Designing a minibinder against the transcriptional regulator MraZ

The surface we want to cover on MraZ, a transcriptional regulator from Bacteroidota, has a varied chemistry. Strands and loops offer exposed backbone, a cluster of acidic side chains lies beside them, and a helical stretch near the C-terminus presents a hydrophobic face. Our binder has 69 residues in three helices. Helix 1 lies against the target's N-terminal segment, helix 2 meets the hydrophobic face, and helix 3 reaches across the site.

The target sequence is: MAFRQLLGEYDCKLDAKGRMRLPSGLINQLGEGEKHTLVINRGFEKCLVLYPEDVWKKISGEIDALNIYNRKNRNFARYFYRGAQELTMDSADRILLPKRLMEYAGIENEVILSAYNGRIEVWAQDEYDQMMEDEPMDFSDLADEVLGKIGQNSEE

The starting binder is: MIRELQNIVAPLNDPEDRALLEEFVELLRRNAGLDPESDDEEDQERFNEAMHEFLRFIRKRRLRKKREQ

Predicted complex (target, then binder):
């Protein structure tokens, strides 16, 4: 059974030119069309986001449908699109990260790909691992956090 | 289905981590009613988010284990 919304976490490294090979686990989850074109953009945190082409079209369609008479909507759309760039995987399943985006996210060499809900977050390894200090400590803590989020209705 | 999760989601080479995945998926089914094979888009999103939390938990375990070496 294939997961439709991407999922996984992978350690990757950039080569000297700023290219990285996408893990086979993610490539297998992408459709054939997505292997040729991805869109990379700034994340809302200190990270980047890779969107498969179909996910990008859906998100950009939603942004384009915003009420343009609202200045906040126009400013958000301008900001969102300013960072976006199409990337194509080469024959070795590598993508080239744009230098300005690498600088934004603090990416130099070691990268973590964190995929979920249709997109792939791209993090500098140090930045990602620093976030781990806030994550659950053992399995019981994980279970409580996840079930608590699902059962939030009980805290009305 | 769990075998597919172990191979697609992340290369879980540690048998202990694979066992935790099995236990976590079963917990989601029994305690939250989340079925990984559901066709409902909202269930798929909730399952995907829960698995994301699991993968971060696994990474924290690996980092701690690495530091202890």
């Amino acid at each position: 059974m294939a997961f439709r919304q991407l999922l996984g976490e992978y350690d990757c490294k950039l080569d000297a030119k700023g290219r990285m090979r996408l893990p086979s686990g993610l490539i297998n989850q992408l459709g054939e069309g997505e292997k040729h074109t991805l869109v990379i953009n700034r994340g809302f945190e200190k990270c980047l986001v890779l969107y498969p082409e179909d996910v990008w079209k859906k998100i950009s369609g939603e942004i384009d449908a915003l009420n343009i008479y609202n200045r906040k909507n126009r400013n958000f759309a301008r900001y969102f699109y300013r960072g976006a760039q199409e990337l194509t995987m080469d024959s070795a399943d590598r993508i080239l990260l744009p230098k300005r985006l690498m600088e934004y996210a603090g990416i130099e060499n070691e990268v973590i790909l964190s995929a979920y809900n249709g997109r792939i977050e791209v993090w500098a390894q140090d930045e990602y691992d620093q976030m781990m200090e806030d994550e659950p400590m053992d399995f019981s803590d994980l279970a409580d956090e996840v079930l608590g989020k699902i059962g939030q209705n009980s805290e009305e | 289905m769990i075998r597919e999760l172990q191979n697609i989601v992340a290369p879980l080479n540690d048998p202990e981590d694979r066992a935790l995945l099995e236990e976590f998926v079963e917990l989601l089914r029994r305690n939250a009613g989340l079925d990984p094979e559901s066709d409902d888009e909202e269930d798929q999103e909730r399952f995907n988010e829960a698995m994301h939390e699991f993968l971060r938990f696994i990474r924290k375990r690996r980092l701690r284990k690495k530091r202890e070496q």

All structures and binding changes here are computational predictions, not experimental observations. Each variant is made from the running best and compared with it, and mutations are always in the binder.

1. We begin with S38→M, at a loop serine that has no stable contact with the target. The mutation is predicted to be tolerated, with no real change in rank, so we keep the starting design. Methionine finds no partner either, although binder P36 now touches target F3. This side chain probably matters little to the interface.

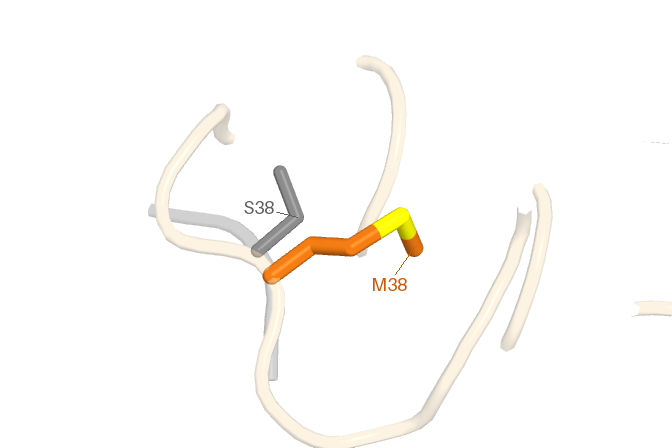
Close-up of S38→M, with the old side chain gray and the new one orange; target residues, blue elsewhere, are too distant to be drawn. In every panel, a dashed line is a polar contact in that particular model; a bond that most other predictions lack is treated as absent in the text.

2. Next comes V9→N/L63→F. V9 in helix 1 rests on target L7, and L63 in helix 3 lies against target D129 and M132. The pair ranks far worse, and no reliable bound arrangement emerges. A polar amide may suit the leucine poorly, or the ring may crowd its neighbors, but we cannot separate the two.

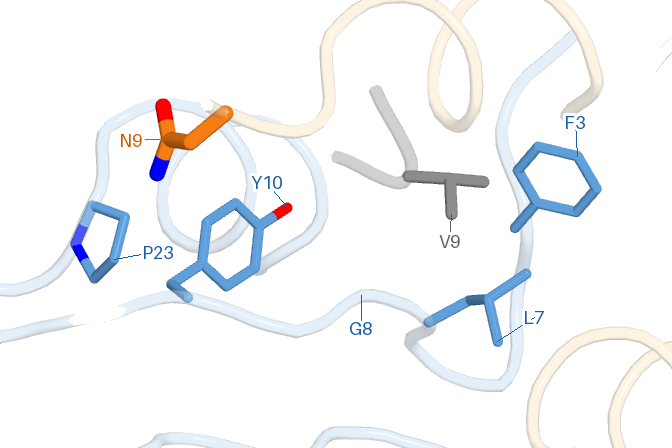
V9→N, superimposed on the earlier pose, with target F3, L7, G8, Y10 and P23.

3. In A32→V/R59→P, we change a helix 2 alanine touching target I150 and a helix 3 arginine that forms salt bridges with target E9, D11 and D129. The calculation strongly disfavors this variant and cannot place it with confidence. Proline removes the charge and tends to break helices, making it the likelier culprit, though valine may contribute.

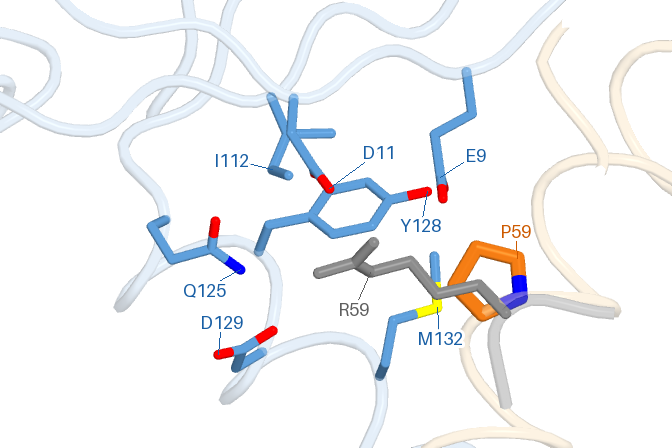
R59→P among target residues including E9, D11, Y128, D129 and M132.

4. Now consider L5→R/A50→I. L5 in helix 1 sits against target F3, while A50 in helix 3 only grazes target V146. The variant ranks worse. Isoleucine does reach target V146 and I150, but arginine ends up beside target R4. Trading a hydrophobic contact for charge repulsion plausibly outweighs the added packing, although neither mutation is tested alone.

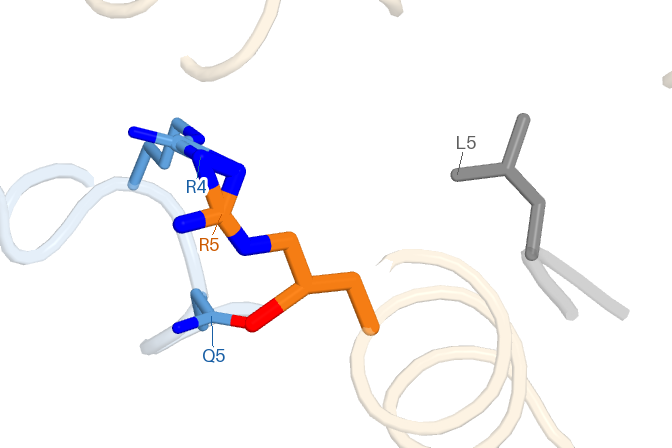
L5→R near target R4 and Q5, with the old binder superimposed on the new pose.

5. I8→S alters a helix 1 residue that touches target Q29 and hydrogen-bonds through its backbone to target Y10. The rank is essentially unchanged, and the mutation is not kept. Serine loses the Q29 contact but retains the backbone bond, and binder V9 picks up target F3. The isoleucine side chain seems dispensable.

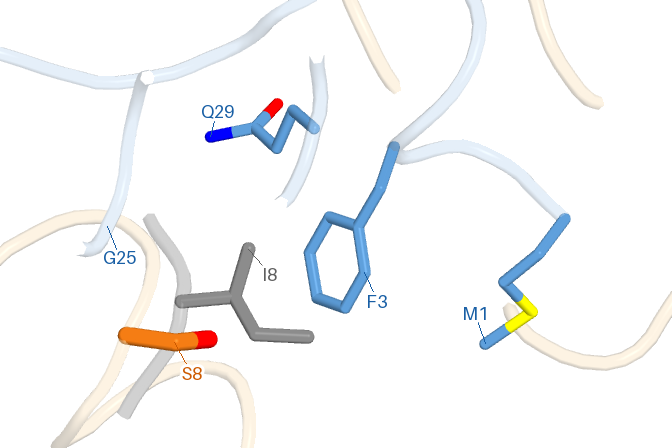
I8→S with target M1, F3, G25 and Q29.

6. With N48→I we turn to a helix 3 asparagine that hydrogen-bonds to the backbone of target L6 and N117 and leans on target Y116. The change is predicted to be severely damaging, leaving no dependable pose. An isoleucine side chain cannot make those bonds, so it probably covers polar backbone groups without satisfying them.

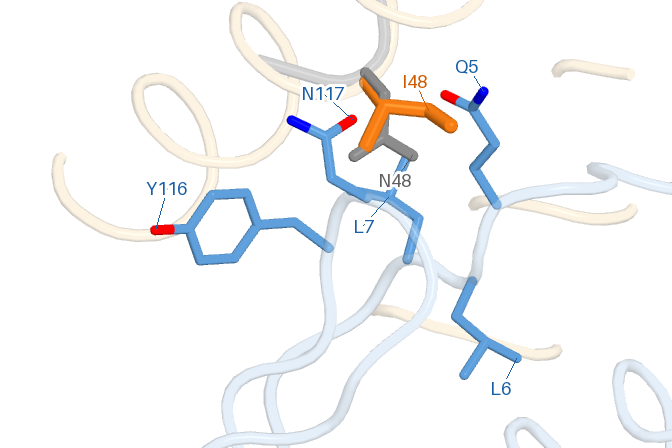
N48→I, superimposed on the earlier pose, with target Q5, L6, L7, Y116 and N117.

7. One turn along the helix, H52→I replaces a histidine lying against target Y116. This ranks far worse, and the binder's placement becomes uncertain. The likely explanation is that a flat, partly polar ring fits beside the tyrosine in a way that a branched aliphatic group cannot.

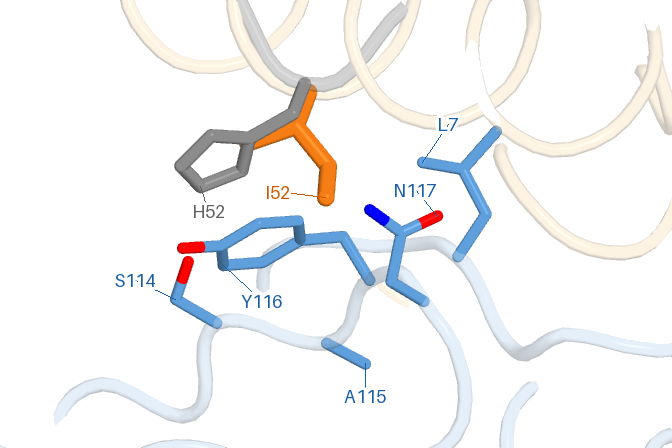
H52→I, superimposed on the earlier pose, with target L7, S114, A115, Y116 and N117.

8. R59→Y/K60→N changes adjacent positive residues in helix 3. Besides its salt bridges, R59 contacts target I112, Y128 and M132, while K60 hydrogen-bonds to the backbone of target M132 and E135. The pair is heavily disfavored, with no trustworthy complex to inspect. Losing long, positive side chains over an acidic surface is a plausible cause, though we cannot apportion the loss.

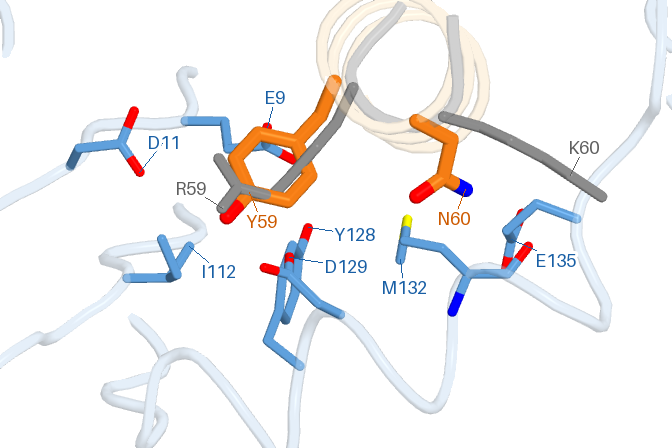
R59→Y/K60→N among target residues including E9, D11, D129, M132 and E135.

9. E53→D shortens a helix 3 glutamate that touches target V146 and pairs with target K149, close to the acidic target residues E135 and E145. The mutation is predicted to be advantageous and gives us a new running best. Aspartate keeps the packing and the salt bridge, while the close approaches to like charges disappear in this model. Elsewhere, binder L27 meets target F139, and binder R67 pairs with target E133. Reduced repulsion may explain the gain.

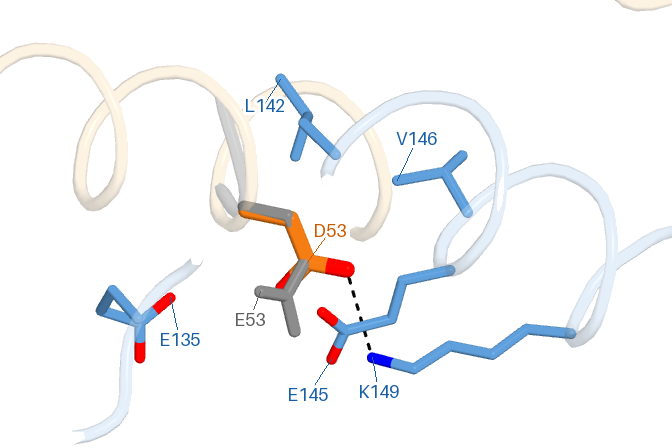
E53→D with target E135, L142, E145, V146 and K149.

10. On that background comes N31→K/E49→I. N31 in helix 2 touches target L147, and E49 in helix 3 hydrogen-bonds to target N117. The variant ranks better, and both mutations are carried forward. K31 keeps the L147 contact and adds a backbone-to-backbone hydrogen bond with target N153. I49 settles against target K149 and I150, and binder R46 also engages I150, although binder A32 loosens there. The pair appears to hold the target's C-terminal stretch more fully.

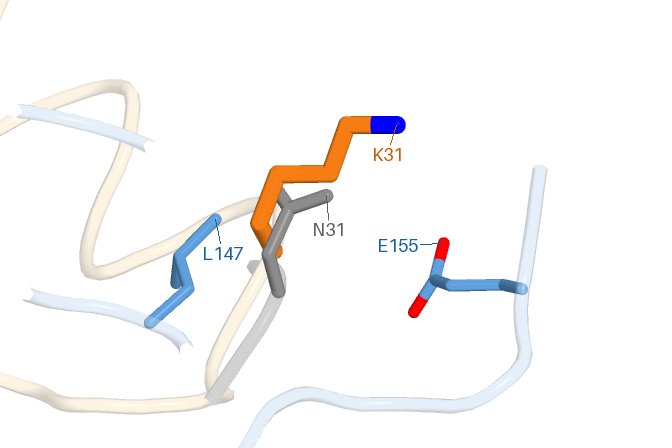
N31→K with target L147 and E155.

11. L28→Y/L63→F puts aromatic rings in place of two leucines. L28 in helix 2 just brushes target V146 and I150, and L63 rests on target D129 and M132. The result ranks far worse and yields no convincing pose. Crowding is a reasonable guess. Both variants containing L63→F fare very poorly, which casts suspicion on it without isolating it.

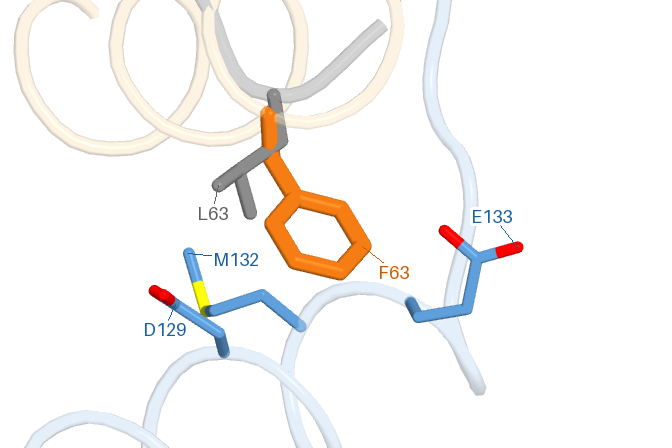
L63→F with target D129, M132 and E133.

12. Next we have V9→Y/L63→M. In the running best, V9 touches target F3, L7 and G8 and makes backbone hydrogen bonds with target E9 and Y10, while L63 still meets target D129 and M132. The calculation disfavors the pair. Tyrosine retains only the L7 contact, and methionine only D129. Either substitution could be responsible, since both seem to fit less snugly.

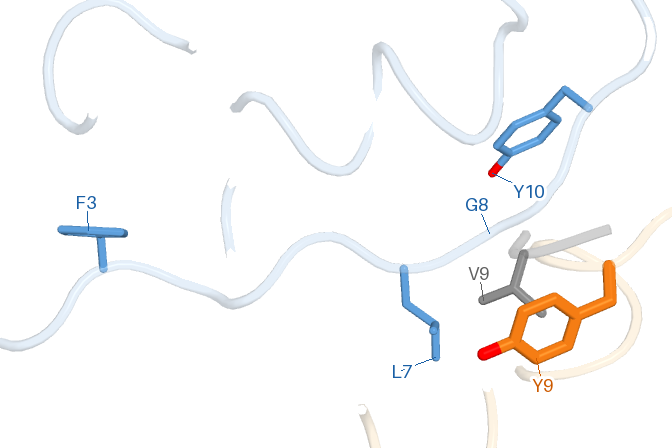
V9→Y with target F3, L7, G8 and Y10.

13. F24→N replaces the helix 2 ring that nestles among target F139, L142 and V146. It is predicted to be highly damaging, and the binder no longer has a well-defined position. A small polar amide presumably cannot stand in for a phenylalanine that covers this hydrophobic face and shields it from water.

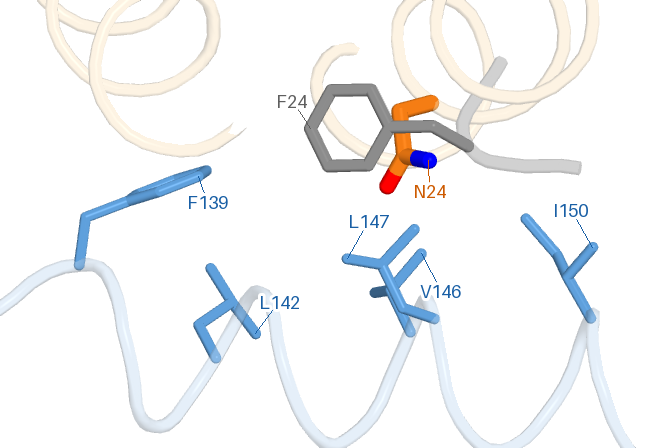
F24→N with target F139, L142, V146, L147 and I150.

14. K31→A trims the lysine that touches target L147 and bonds through its backbone to target N153. This ranks worse, so lysine stays. Alanine still reaches L147, but the N153 bond is gone, as is the contact of binder V9 with target F3. Since alanine has the same backbone groups, lysine probably helps indirectly, perhaps by drawing in the target's acidic tip.

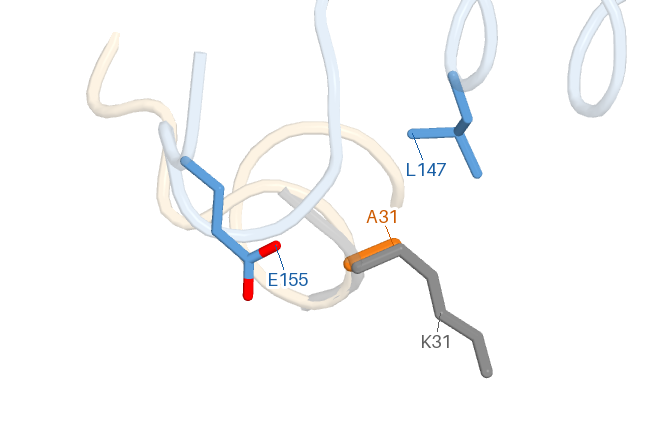
K31→A with target L147 and E155.

15. Next door, A32→L enlarges an alanine that only skims target L147 and the stretch from I150 to N153. The mutation is predicted to be damaging. Leucine makes fuller contact with L147 and I150, but binder L27 loses L147, binder K31 loses its bond to N153, and binder V9 leaves target F3. The extra bulk seems to gain local packing at its neighbors' expense.

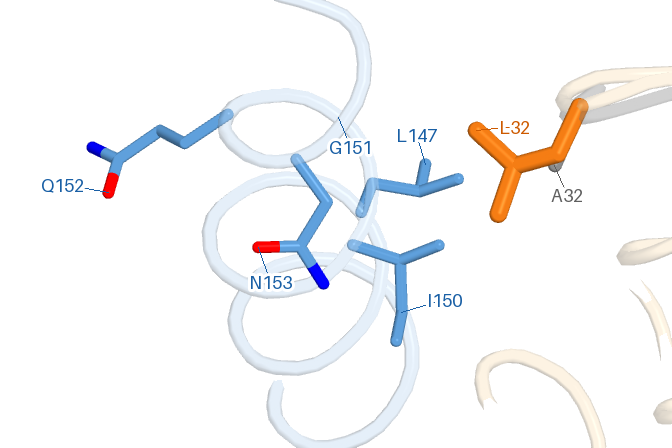
A32→L with target L147, I150, G151, Q152 and N153.

16. K60→W changes a lysine that now lies along target M132 and E135 and hydrogen-bonds to the backbone of target E133 and E135. The variant is disfavored. Tryptophan contacts target M132, P136 and M137 but makes neither bond, and binder helix 1 loses contacts with target F3 and L7. This site apparently prefers a flexible amine that can reach backbone carbonyls.

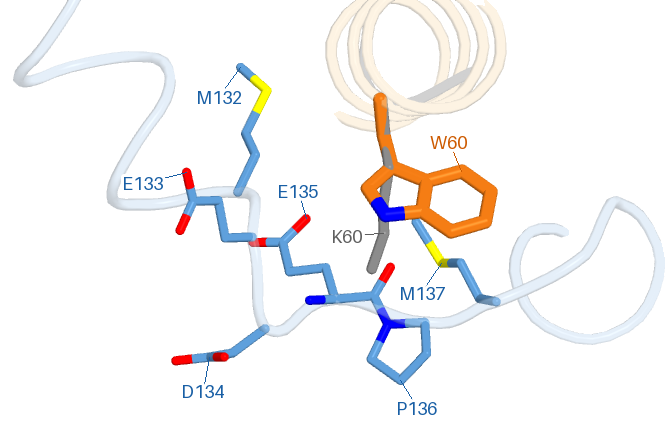
K60→W beside the target stretch from M132 to M137.

17. Back in helix 1, V9→A/A10→M changes the valine on target F3, L7 and G8 and an alanine at the fringe of target E9 and Y10. The pair is predicted to be tolerated, and the running best stands. A9 keeps the L7 contact and the backbone bond to E9, while M10 hardly engages the target. Binder N48 gains target Q5 as binder L5 loses F3. A small nonpolar residue may suffice at position 9, at least in this pairing.

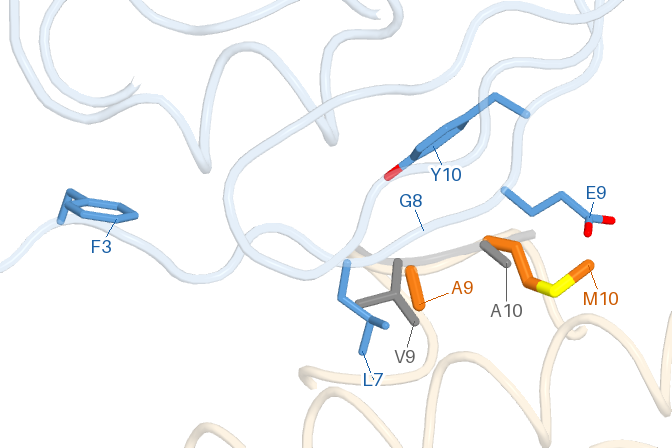
V9→A/A10→M with target F3, L7, G8, E9 and Y10.

18. I8→A shortens the isoleucine that now touches target G25 and Q29 and bonds through its backbone to target Y10. It ranks about level with the running best and is not adopted. Only the backbone bond remains, just as with serine, again suggesting that this side chain adds little.

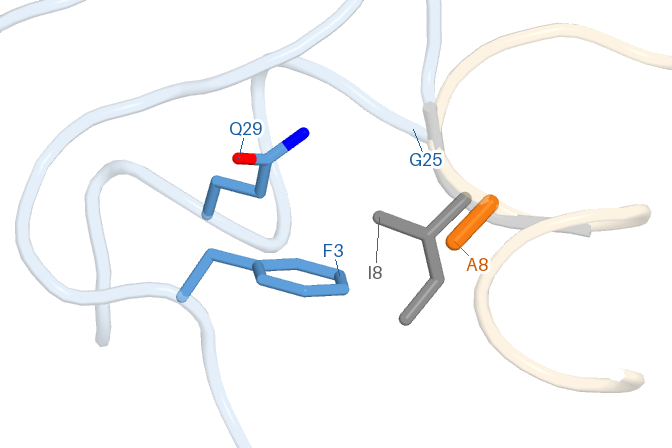
I8→A with target F3, G25 and Q29.

19. N13→L changes a residue in the loop after helix 1 that has no lasting contact with the target. The calculation favors it, and it becomes the running best. Leucine has no steady partner either, but binder L12 now meets target G8 and Y10, and binder I8 reaches target L7. Meanwhile, I8 loses its backbone bond to Y10, and binder L5 and V9 leave target F3. Helix 1 may be settling differently, but the contacts do not clearly explain the gain.

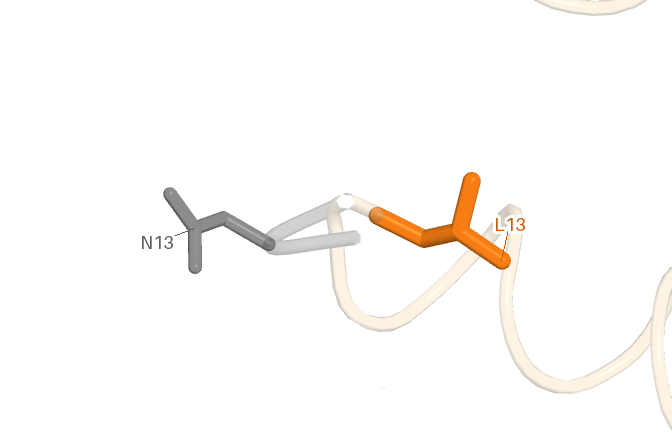
N13→L, with the old binder superimposed on the new pose and no target residue near enough to be drawn.

The best design overall therefore carries N13→L/N31→K/E49→I/E53→D. It ranks far better than the start, and its interface is predicted with confidence.

Its sequence is: MIRELQNIVAPLLDPEDRALLEEFVELLRRKAGLDPESDDEEDQERFNIAMHDFLRFIRKRRLRKKREQ

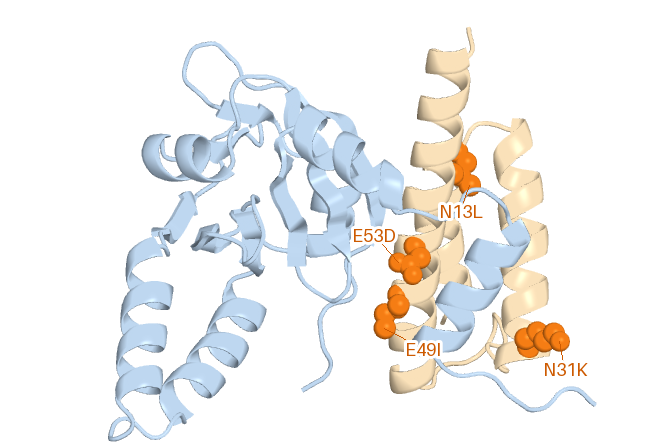
The whole final complex, with the target pale blue, the binder pale orange and the side chains that differ from the start as orange spheres.

So what does this target want? Along binder helix 3, the predictions favor long, positive side chains facing the acidic region: R59 pairs with target E9, D11 and D129, and K60 bonds to the backbone of target E133 and E135. They also favor specific polar groups, with the amide of N48 bonding to target backbone and the ring of H52 lying on target Y116 and bonding to target S114. At position 53, aspartate is preferred to glutamate opposite target K149, although target E145 is close again in the final model.

On the hydrophobic face, the predictions favor a large nonpolar residue, F24, against target F139, L142 and V146. Binder K31 and I49, favored as a pair, extend the interface toward the target's tail, where K31 forms a salt bridge with target E155 in the final model. Position 32 is best left small. Around helix 1, position 8 is permissive, position 9 appears to suit a small nonpolar residue, and leucine is favored at position 13 without a direct contact.

The predictions argue against making F24 polar, or replacing N48, H52 or K60 with hydrophobic residues. More tentatively, since the evidence comes from paired mutations, they discourage removing R59, putting a ring at position 63, or placing a positive charge beside target R4. Added packing is not favored for its own sake, especially where it costs hydrogen bonds to the target's backbone.